Client: The target is nitrogen regulatory protein P-II from Fusobacteriaceae: MEEYKLLRIICDSSLEDELVGILAGEGIEEYTIFPSLKGSWEKTKKHLDNHVWPGTDSIIFTVLEKNRCEKIIEKFKMKKESMDYYITFKILVTSVDLYLK

The starting binder is this nanobody: QVQLVESGGGLVQAGGSLRLSCAVSGRTSGILRTGWFRQAPGKEREFVAGIIAGNGNTYVADSAKGRFTISRDNAKNSVYLQMDSLKPEDTALYYCAAEVLVRRPGSPRYVPENYWGQGTQVTVSS

In silico complex, binder last:
């Protein structure tokens, strides 16, 4: 029985295209994007009270076989470690009990 | 720092069109998004349209959807707002804006800040 993972990436919309590019670089072409979301993930942005721009968050959502998910997580960790700026970029992974394709 | 200079405002009759331009100069690295806001007398400044810097995706406020189009010309470092089918309710001071990553003294990381132009007046007569 194959083990599947649900990958959710919560990010500032300015990162969306680059993160999709990382997925594409690993041959991952199936995903859903929830664009233009309101969110509150960064204390500094919240304290600066800079919610002038509407809908600045995106969620990239996909289901991956476990080994593929581990590979893509390493790529996202490398991206996150290379960043020297503070904007929303969160990665969540959960197990999938049942995937009816 | 980033500098934003608007032009193209003026007086127009209802149903008419105007094209606003915003010249973007100075430090342009770290821009997350650019766009247009407007402020009518006695009202709060409101979002009109924006462009995400990385992917170029555009988005427009519901009040302007189908009538206003935002675009950019990267070679000229300019952002445009094409306003069609103008209504008296569109009368406002229109601001070009950018959200830009900046590093404050003593901060270990860059954080987003807003920058505003001086605004250009649009007046729509009935």
């Amino acid at each position: 029985m194959e083990e599947y993972k649900l990958l959710r990436i919560i990010c500032d919309s300015s990162l969306e295209d680059e993160l999709v590019g990382i997925l594409a670089g690993e041959g991952i072409e199936e995903y859903t994007i929830f664009p233009s979301l309101k969110g509150s993930w960064e204390k500094t942005k919240k304290h600066l009270d800079n919610h002038v721009w509407p809908g600045t968050d995106s969620i990239i959502f996909t289901v991956l076989e476990k080994n593929r998910c581990e590979k893509i997580i390493e790529k996202f960790k490398m991206k996150k470690e290379s960043m020297d700026y503070y904007i929303t970029f969160k990665i969540l992974v959960t197990s999938v009990d049942l995937y009816l394709k | 720092q980033v500098q934003l200079v608007e032009s193209g405002g003026g007086l127009v009759q209802a149903g008419g069109s105007l094209r606003l331009s915003c010249a973007v100069s100075g430090r342009t690295s770290g821009i997350l998004r650019t766009g247009w806001f407007r402020q009518a007398p006695g009202k709060e400044r409101e979002f009109v349209a924006g462009i995400i810097a990385g992917n170029g995706n555009t988005y427009v406020a519901d009040s302007a959807k189908g009538r206003f189009t935002i675009s950019r010309d990267n070679a000229k470092n300019s952002v445009y707002l094409q306003m069609d089918s103008l209504k008296p309710e569109d009368t406002a001071l229109y601001y070009c804006a950018a959200e830009v990553l900046v590093r404050r003294p003593g901060s270990p990381r860059y954080v987003p800040e807003n920058y505003w132009g001086q605004g250009t007046q649009v007046t729509v007569s009935s």

Consultant: All structures and effects on binding described here are computer predictions, not laboratory measurements.

Client: Numbering each chain sequentially, the first design changes the binder's Y to R at position 59, R to K at position 109 and N to L at position 114. How does it fare?

Consultant: It ranks far lower than the start, which remains the parent. In the parent, Y59 in CDR2 rests on target P54, while in CDR3, R109 lies against target D84, Y85 and Y86, and N114 hydrogen bonds to target W53. Leucine's side chain cannot hydrogen bond, but the model finds no reliable placement for this design, and no single substitution can be blamed.

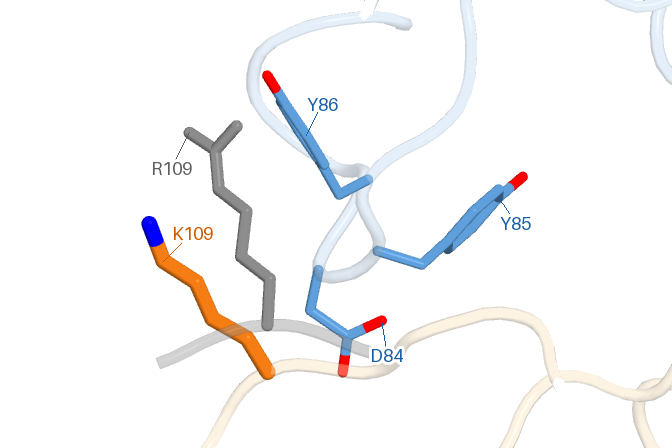
R to K at position 109, overlaid on the parent's pose, with the old side chain gray, the new one orange and target D84, Y85 and Y86 blue. Each close-up shows one of several predicted models, with close polar atoms joined by dashes; some don't hold up in repeat predictions, and the text doesn't count them.

Client: What about P to I at position 112, in CDR3?

Consultant: That design is less likely to bind, by the model. The parent's P112 only grazes target L48, N50, Y86 and I87, and where isoleucine would sit is uncertain. Proline restricts the backbone, so its value may lie in shaping the loop.

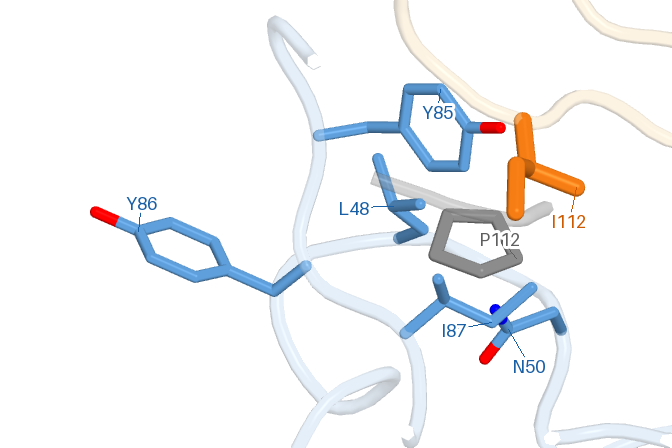
P to I at position 112, with target L48, N50, Y85, Y86 and I87.

Client: Next come I to F at position 52, G to F at position 54 and L to F at position 101.

Consultant: Together they rank far lower. In the parent's CDR2, I52 meets target S13 and S14 and G54 brushes S14; in CDR3, L101 leans on target Y85. The new rings may crowd these spots, although without a dependable pose I cannot say which matters.

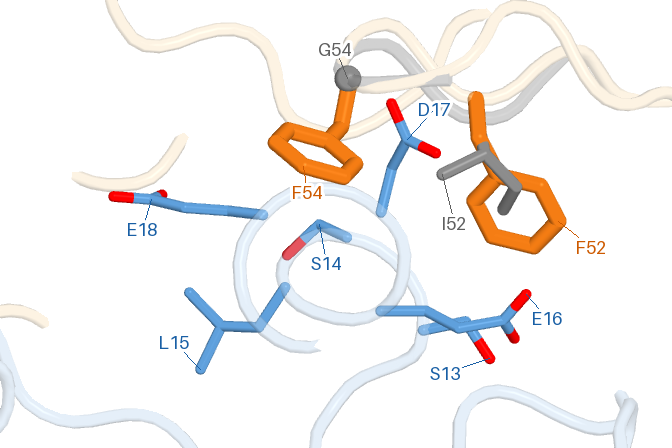
I to F at position 52 and G to F at position 54, overlaid on the parent's pose beside target S13 through E18.

Client: And L to F at position 32 with G to N at position 54?

Consultant: The model makes this pair much less likely to bind. The parent's L32, in CDR1, touches target S14 and I87, and G54 sits at the edge of S14. Both substitutions add bulk near the same serine, a possible problem, but the new contacts are unresolved.

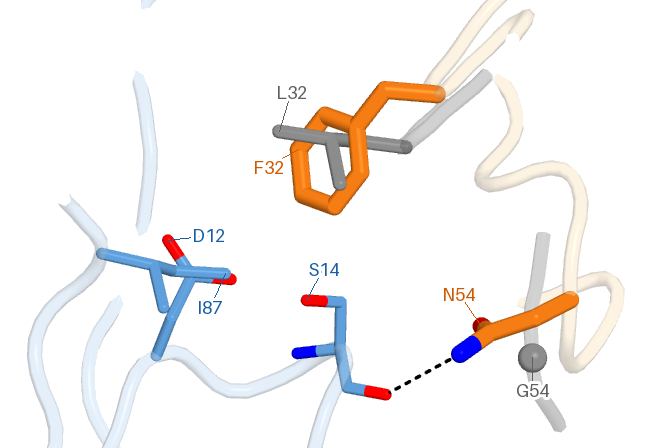
L to F at position 32 and G to N at position 54, with target D12, S14 and I87.

Client: What happens with G to R at position 35, R to P at position 109 and N to R at position 114?

Consultant: The design ranks far below the parent. There, G35 in CDR1 skims target W53, N114 hydrogen bonds to it, and R109 lies along target D84 to Y86. Long, charged arginines might not fit around W53, and proline might distort CDR3, but no trustworthy complex emerges to show either.

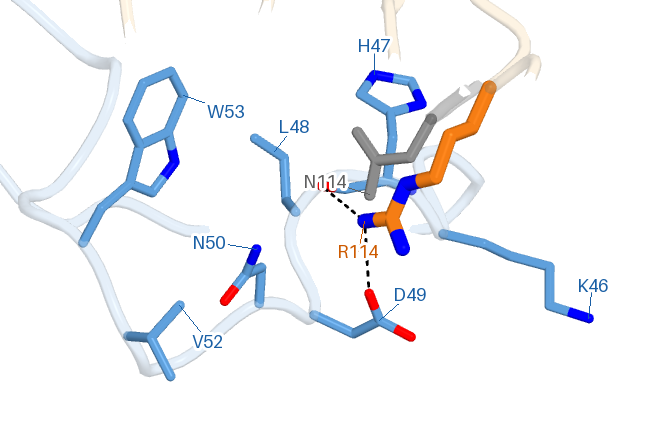
N to R at position 114, with target K46 through N50, V52 and W53.

Client: How does L to F at position 32 do alone?

Consultant: It ranks far lower. Leucine's fit against target S14 and I87 gives way to an uncertain pose, suggesting that this spot suits a branched aliphatic side chain better than a larger, flat ring. This substitution could explain the earlier pair's result, so asparagine at binder position 54 remains unjudged.

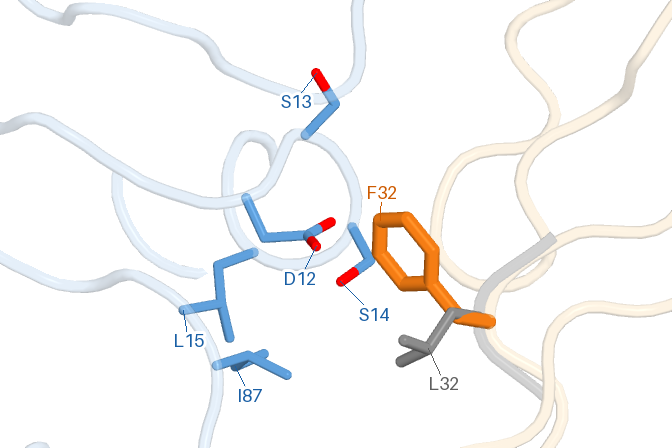
L to F at position 32, overlaid on the parent's pose near target D12 through L15 and I87.

Client: And R to K at position 109 alone?

Consultant: This one is more likely to bind, by the model, and becomes the parent. Lysine lies against target D84, Y85 and Y86 just as arginine does, keeping a positive charge near the aspartate with a smaller tip. The contacts do not explain the gain. It does suggest that the first design suffers from its other substitutions, or from the combination.

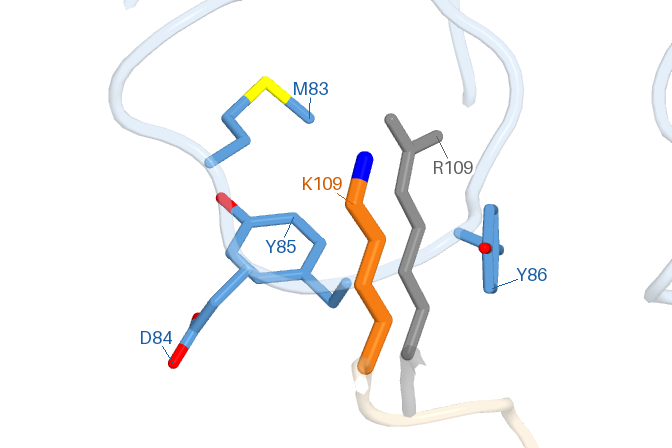
R to K at position 109, with target M83, D84, Y85 and Y86.

Client: On that parent, what about R to W at position 33, Y to V at position 59 and A to M at position 98?

Consultant: These rank far lower. The parent's R33, in CDR1, forms a salt bridge with target D12 and presses against W53 and T56. Binder Y59 covers target P54, and binder A98 just reaches W53. Tryptophan cannot supply that salt bridge, a plausible cost, though the substitutions come together and the new arrangement is unclear.

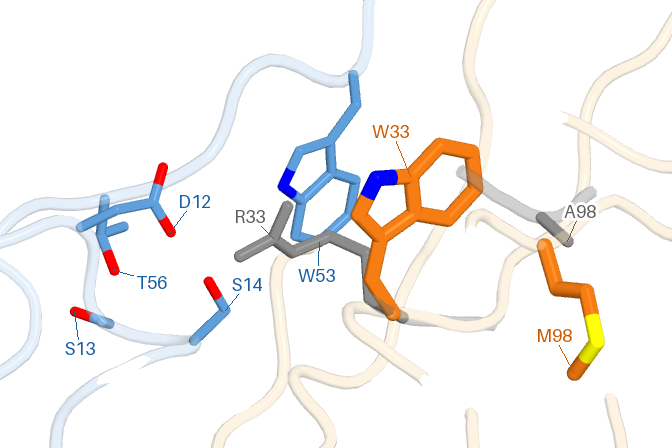
R to W at position 33 and A to M at position 98, with target D12, S13, S14, W53 and T56.

Client: What does P to Y at position 112 do?

Consultant: It lowers the ranking. Proline makes only glancing contact with target Y86 and I87, whereas tyrosine settles against target N50 and I87, so fuller contact is no guarantee of improvement. With isoleucine also ranking lower, I infer that proline's backbone constraint matters more.

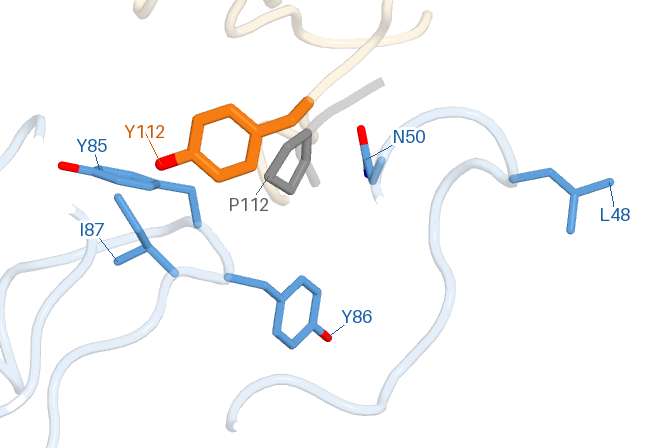
P to Y at position 112, with target L48, N50, Y85, Y86 and I87.

Client: Consider R to K at position 33, L to D at position 101 and K to Y at position 109.

Consultant: Binding is much less likely, by the model. In the parent, R33 pairs with target D12, L101 touches target Y85, and K109 runs along target D84 to Y86. The design has no convincing pose. Adding a negative charge and removing a positive one near target D84 could be unfavorable, but neither is isolated here.

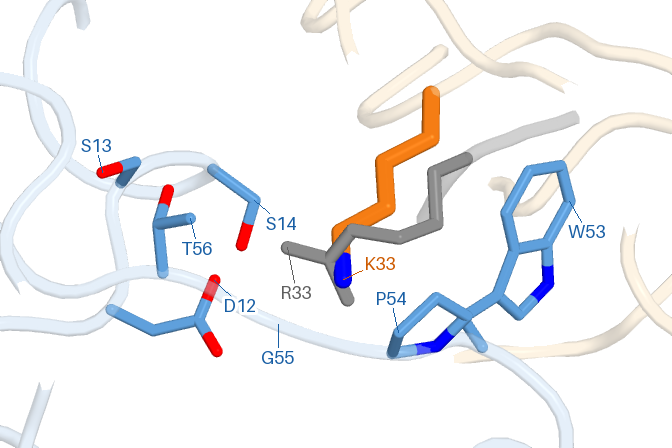
R to K at position 33, with target D12 through S14 and W53 through T56.

Client: How about N to R at position 55 with L to T at position 101?

Consultant: The pair ranks higher, and both carry forward. In CDR2, N55 rests against target D17; R55 keeps that contact and adds a hydrogen bond to it involving the backbone. Its positive charge may also suit the aspartate. The smaller T101 still meets target Y85, and binder L32 regains its starting contact with target I87. Either substitution could be responsible.

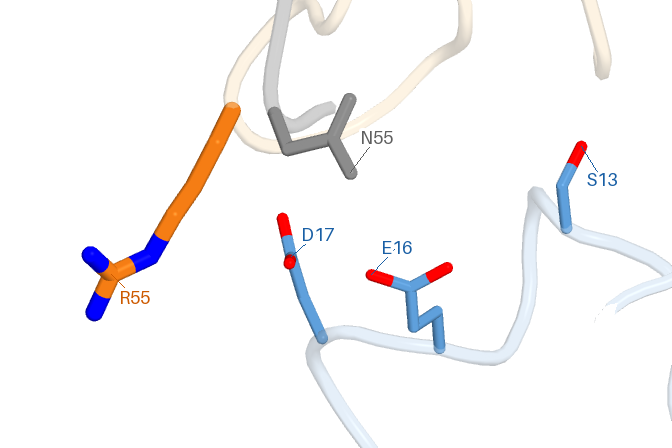
N to R at position 55, with target S13, E16 and D17.

Client: Next are I to V at position 52, A to G at position 53 and V to A at position 100.

Consultant: By the model, this design is more likely to bind, so it is the new parent. V52 keeps isoleucine's contacts with target S13 and S14. G53 lightly touches S14, where alanine has no consistent contact, and position 100 in CDR3 has none before or after. Each side chain shrinks, perhaps letting the loops settle more comfortably, but the credit belongs to the set.

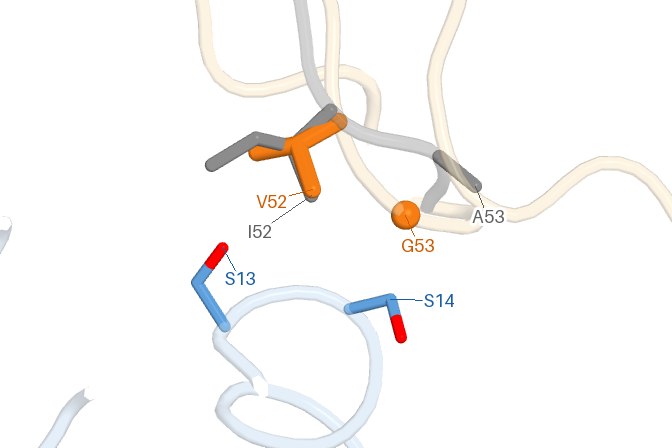
I to V at position 52 and A to G at position 53, with target S13 and S14.

Client: What about A to P at position 97, at the base of CDR3?

Consultant: It ranks lower than the parent. Alanine sits against target W53, which proline hardly reaches. Binder N114 also loses its hydrogen bond to W53, and binder R33 trades contact with target T56 for G55. Proline seems to disturb the wider fit around the tryptophan.

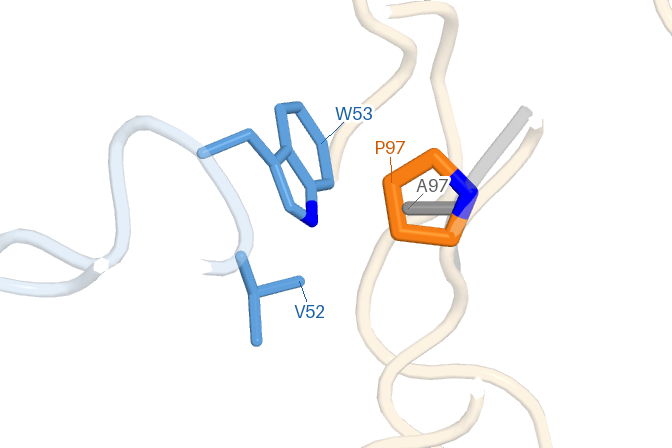
A to P at position 97, with target V52 and W53.

Client: And E to D at position 113, also in CDR3?

Consultant: The ranking is essentially unchanged, so the parent keeps E113. Glutamate has no lasting contact with the target, while the shorter aspartate touches target L48. A charged group has little to offer a leucine, which may be why the contact brings no clear benefit.

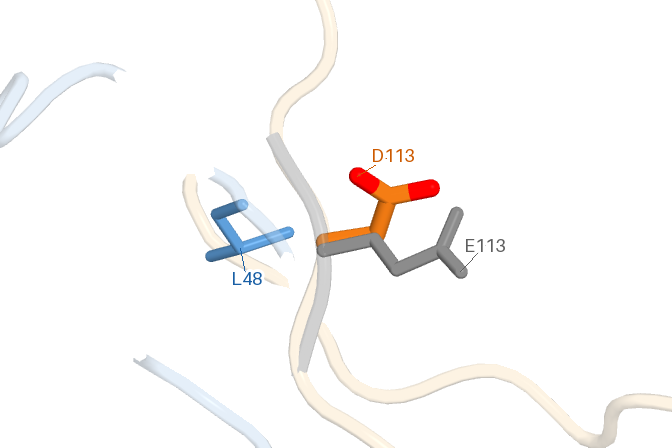
E to D at position 113, with target L48.

Client: How does R to Y at position 33 fare?

Consultant: It is far less likely to bind, by the model. In this parent, arginine forms the salt bridge to target D12, hydrogen bonds to S13 and lies against W53 and T56, despite the like charge of target K45 nearby. Tyrosine leaves the pose undetermined, and a neutral, rigid ring probably cannot fill those roles.

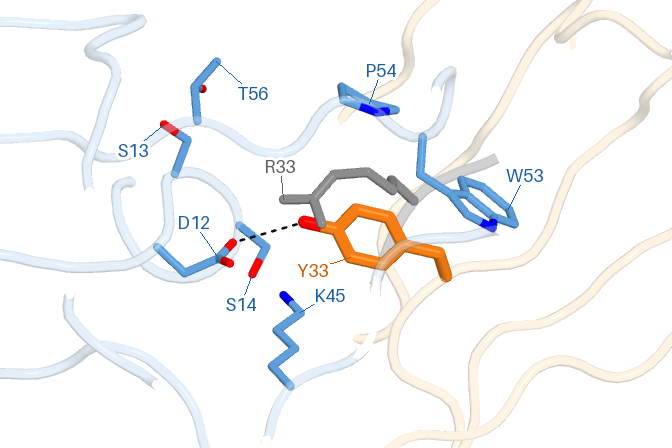
R to Y at position 33, with target D12, S13, K45, W53 and T56.

Client: And R to K at position 33?

Consultant: Lysine ranks lower, so R33 stays. The salt bridge to target D12 and the contacts with W53 and T56 survive, while the hydrogen bond to S13 and the close approach to K45 disappear. The drop is smaller than with tyrosine, suggesting that charge does part of the job and arginine's broader hydrogen bonding adds to it.

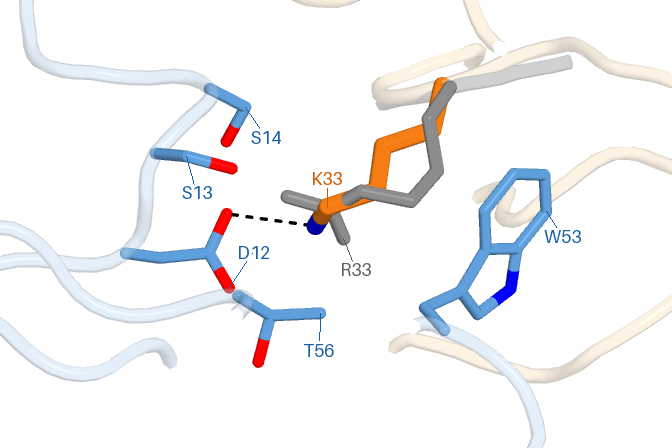
R to K at position 33, with target D12, S13, S14, W53 and T56.

Client: Which design is best overall?

Consultant: It combines I to V at position 52, A to G at position 53, N to R at position 55, V to A at position 100, L to T at position 101 and R to K at position 109. It ranks far higher than the start, with a confidently predicted interface: QVQLVESGGGLVQAGGSLRLSCAVSGRTSGILRTGWFRQAPGKEREFVAGIVGGRGNTYVADSAKGRFTISRDNAKNSVYLQMDSLKPEDTALYYCAAEATVRRPGSPKYVPENYWGQGTQVTVSS

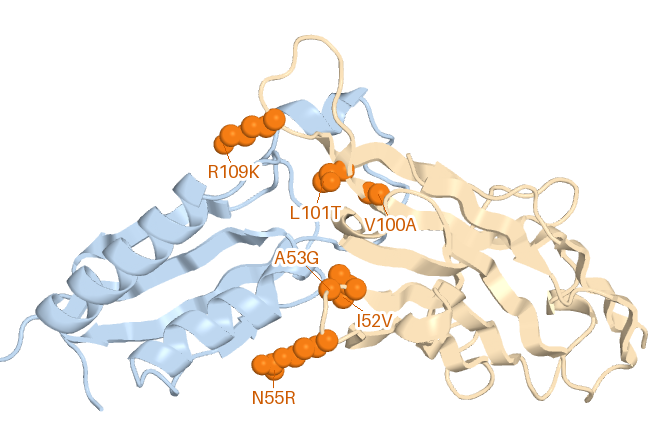
The whole final complex, with the target pale blue, the binder pale orange and side chains that differ from the start as orange spheres.

Client: So what does this target want from a binder?

Consultant: The predictions favor a cradle for target V52, W53 and P54, built from the binder's aromatic F37, F47, Y59 and W116, a small A97 and a hydrogen bonding N114. Binder E99 also meets W53 and pairs with target K45. At binder position 33 they favor arginine, which reaches target D12, S13 and W53 at once.

Near target S13, S14 and D17, the preferred binder has aliphatic L32, compact V52 and G53, and polar R55 and N57, the last hydrogen bonding to D17. Along target D84 to Y86, it uses T101, K109, V111 and backbone hydrogen bonds from Y110. Of the retained substitutions, only lysine at position 109 is supported on its own.

In the binder, the predictions argue against aromatic rings at positions 32 and 33, proline at 97 and replacing P112, and, less certainly, against adding several bulky side chains beside target S14 or W53.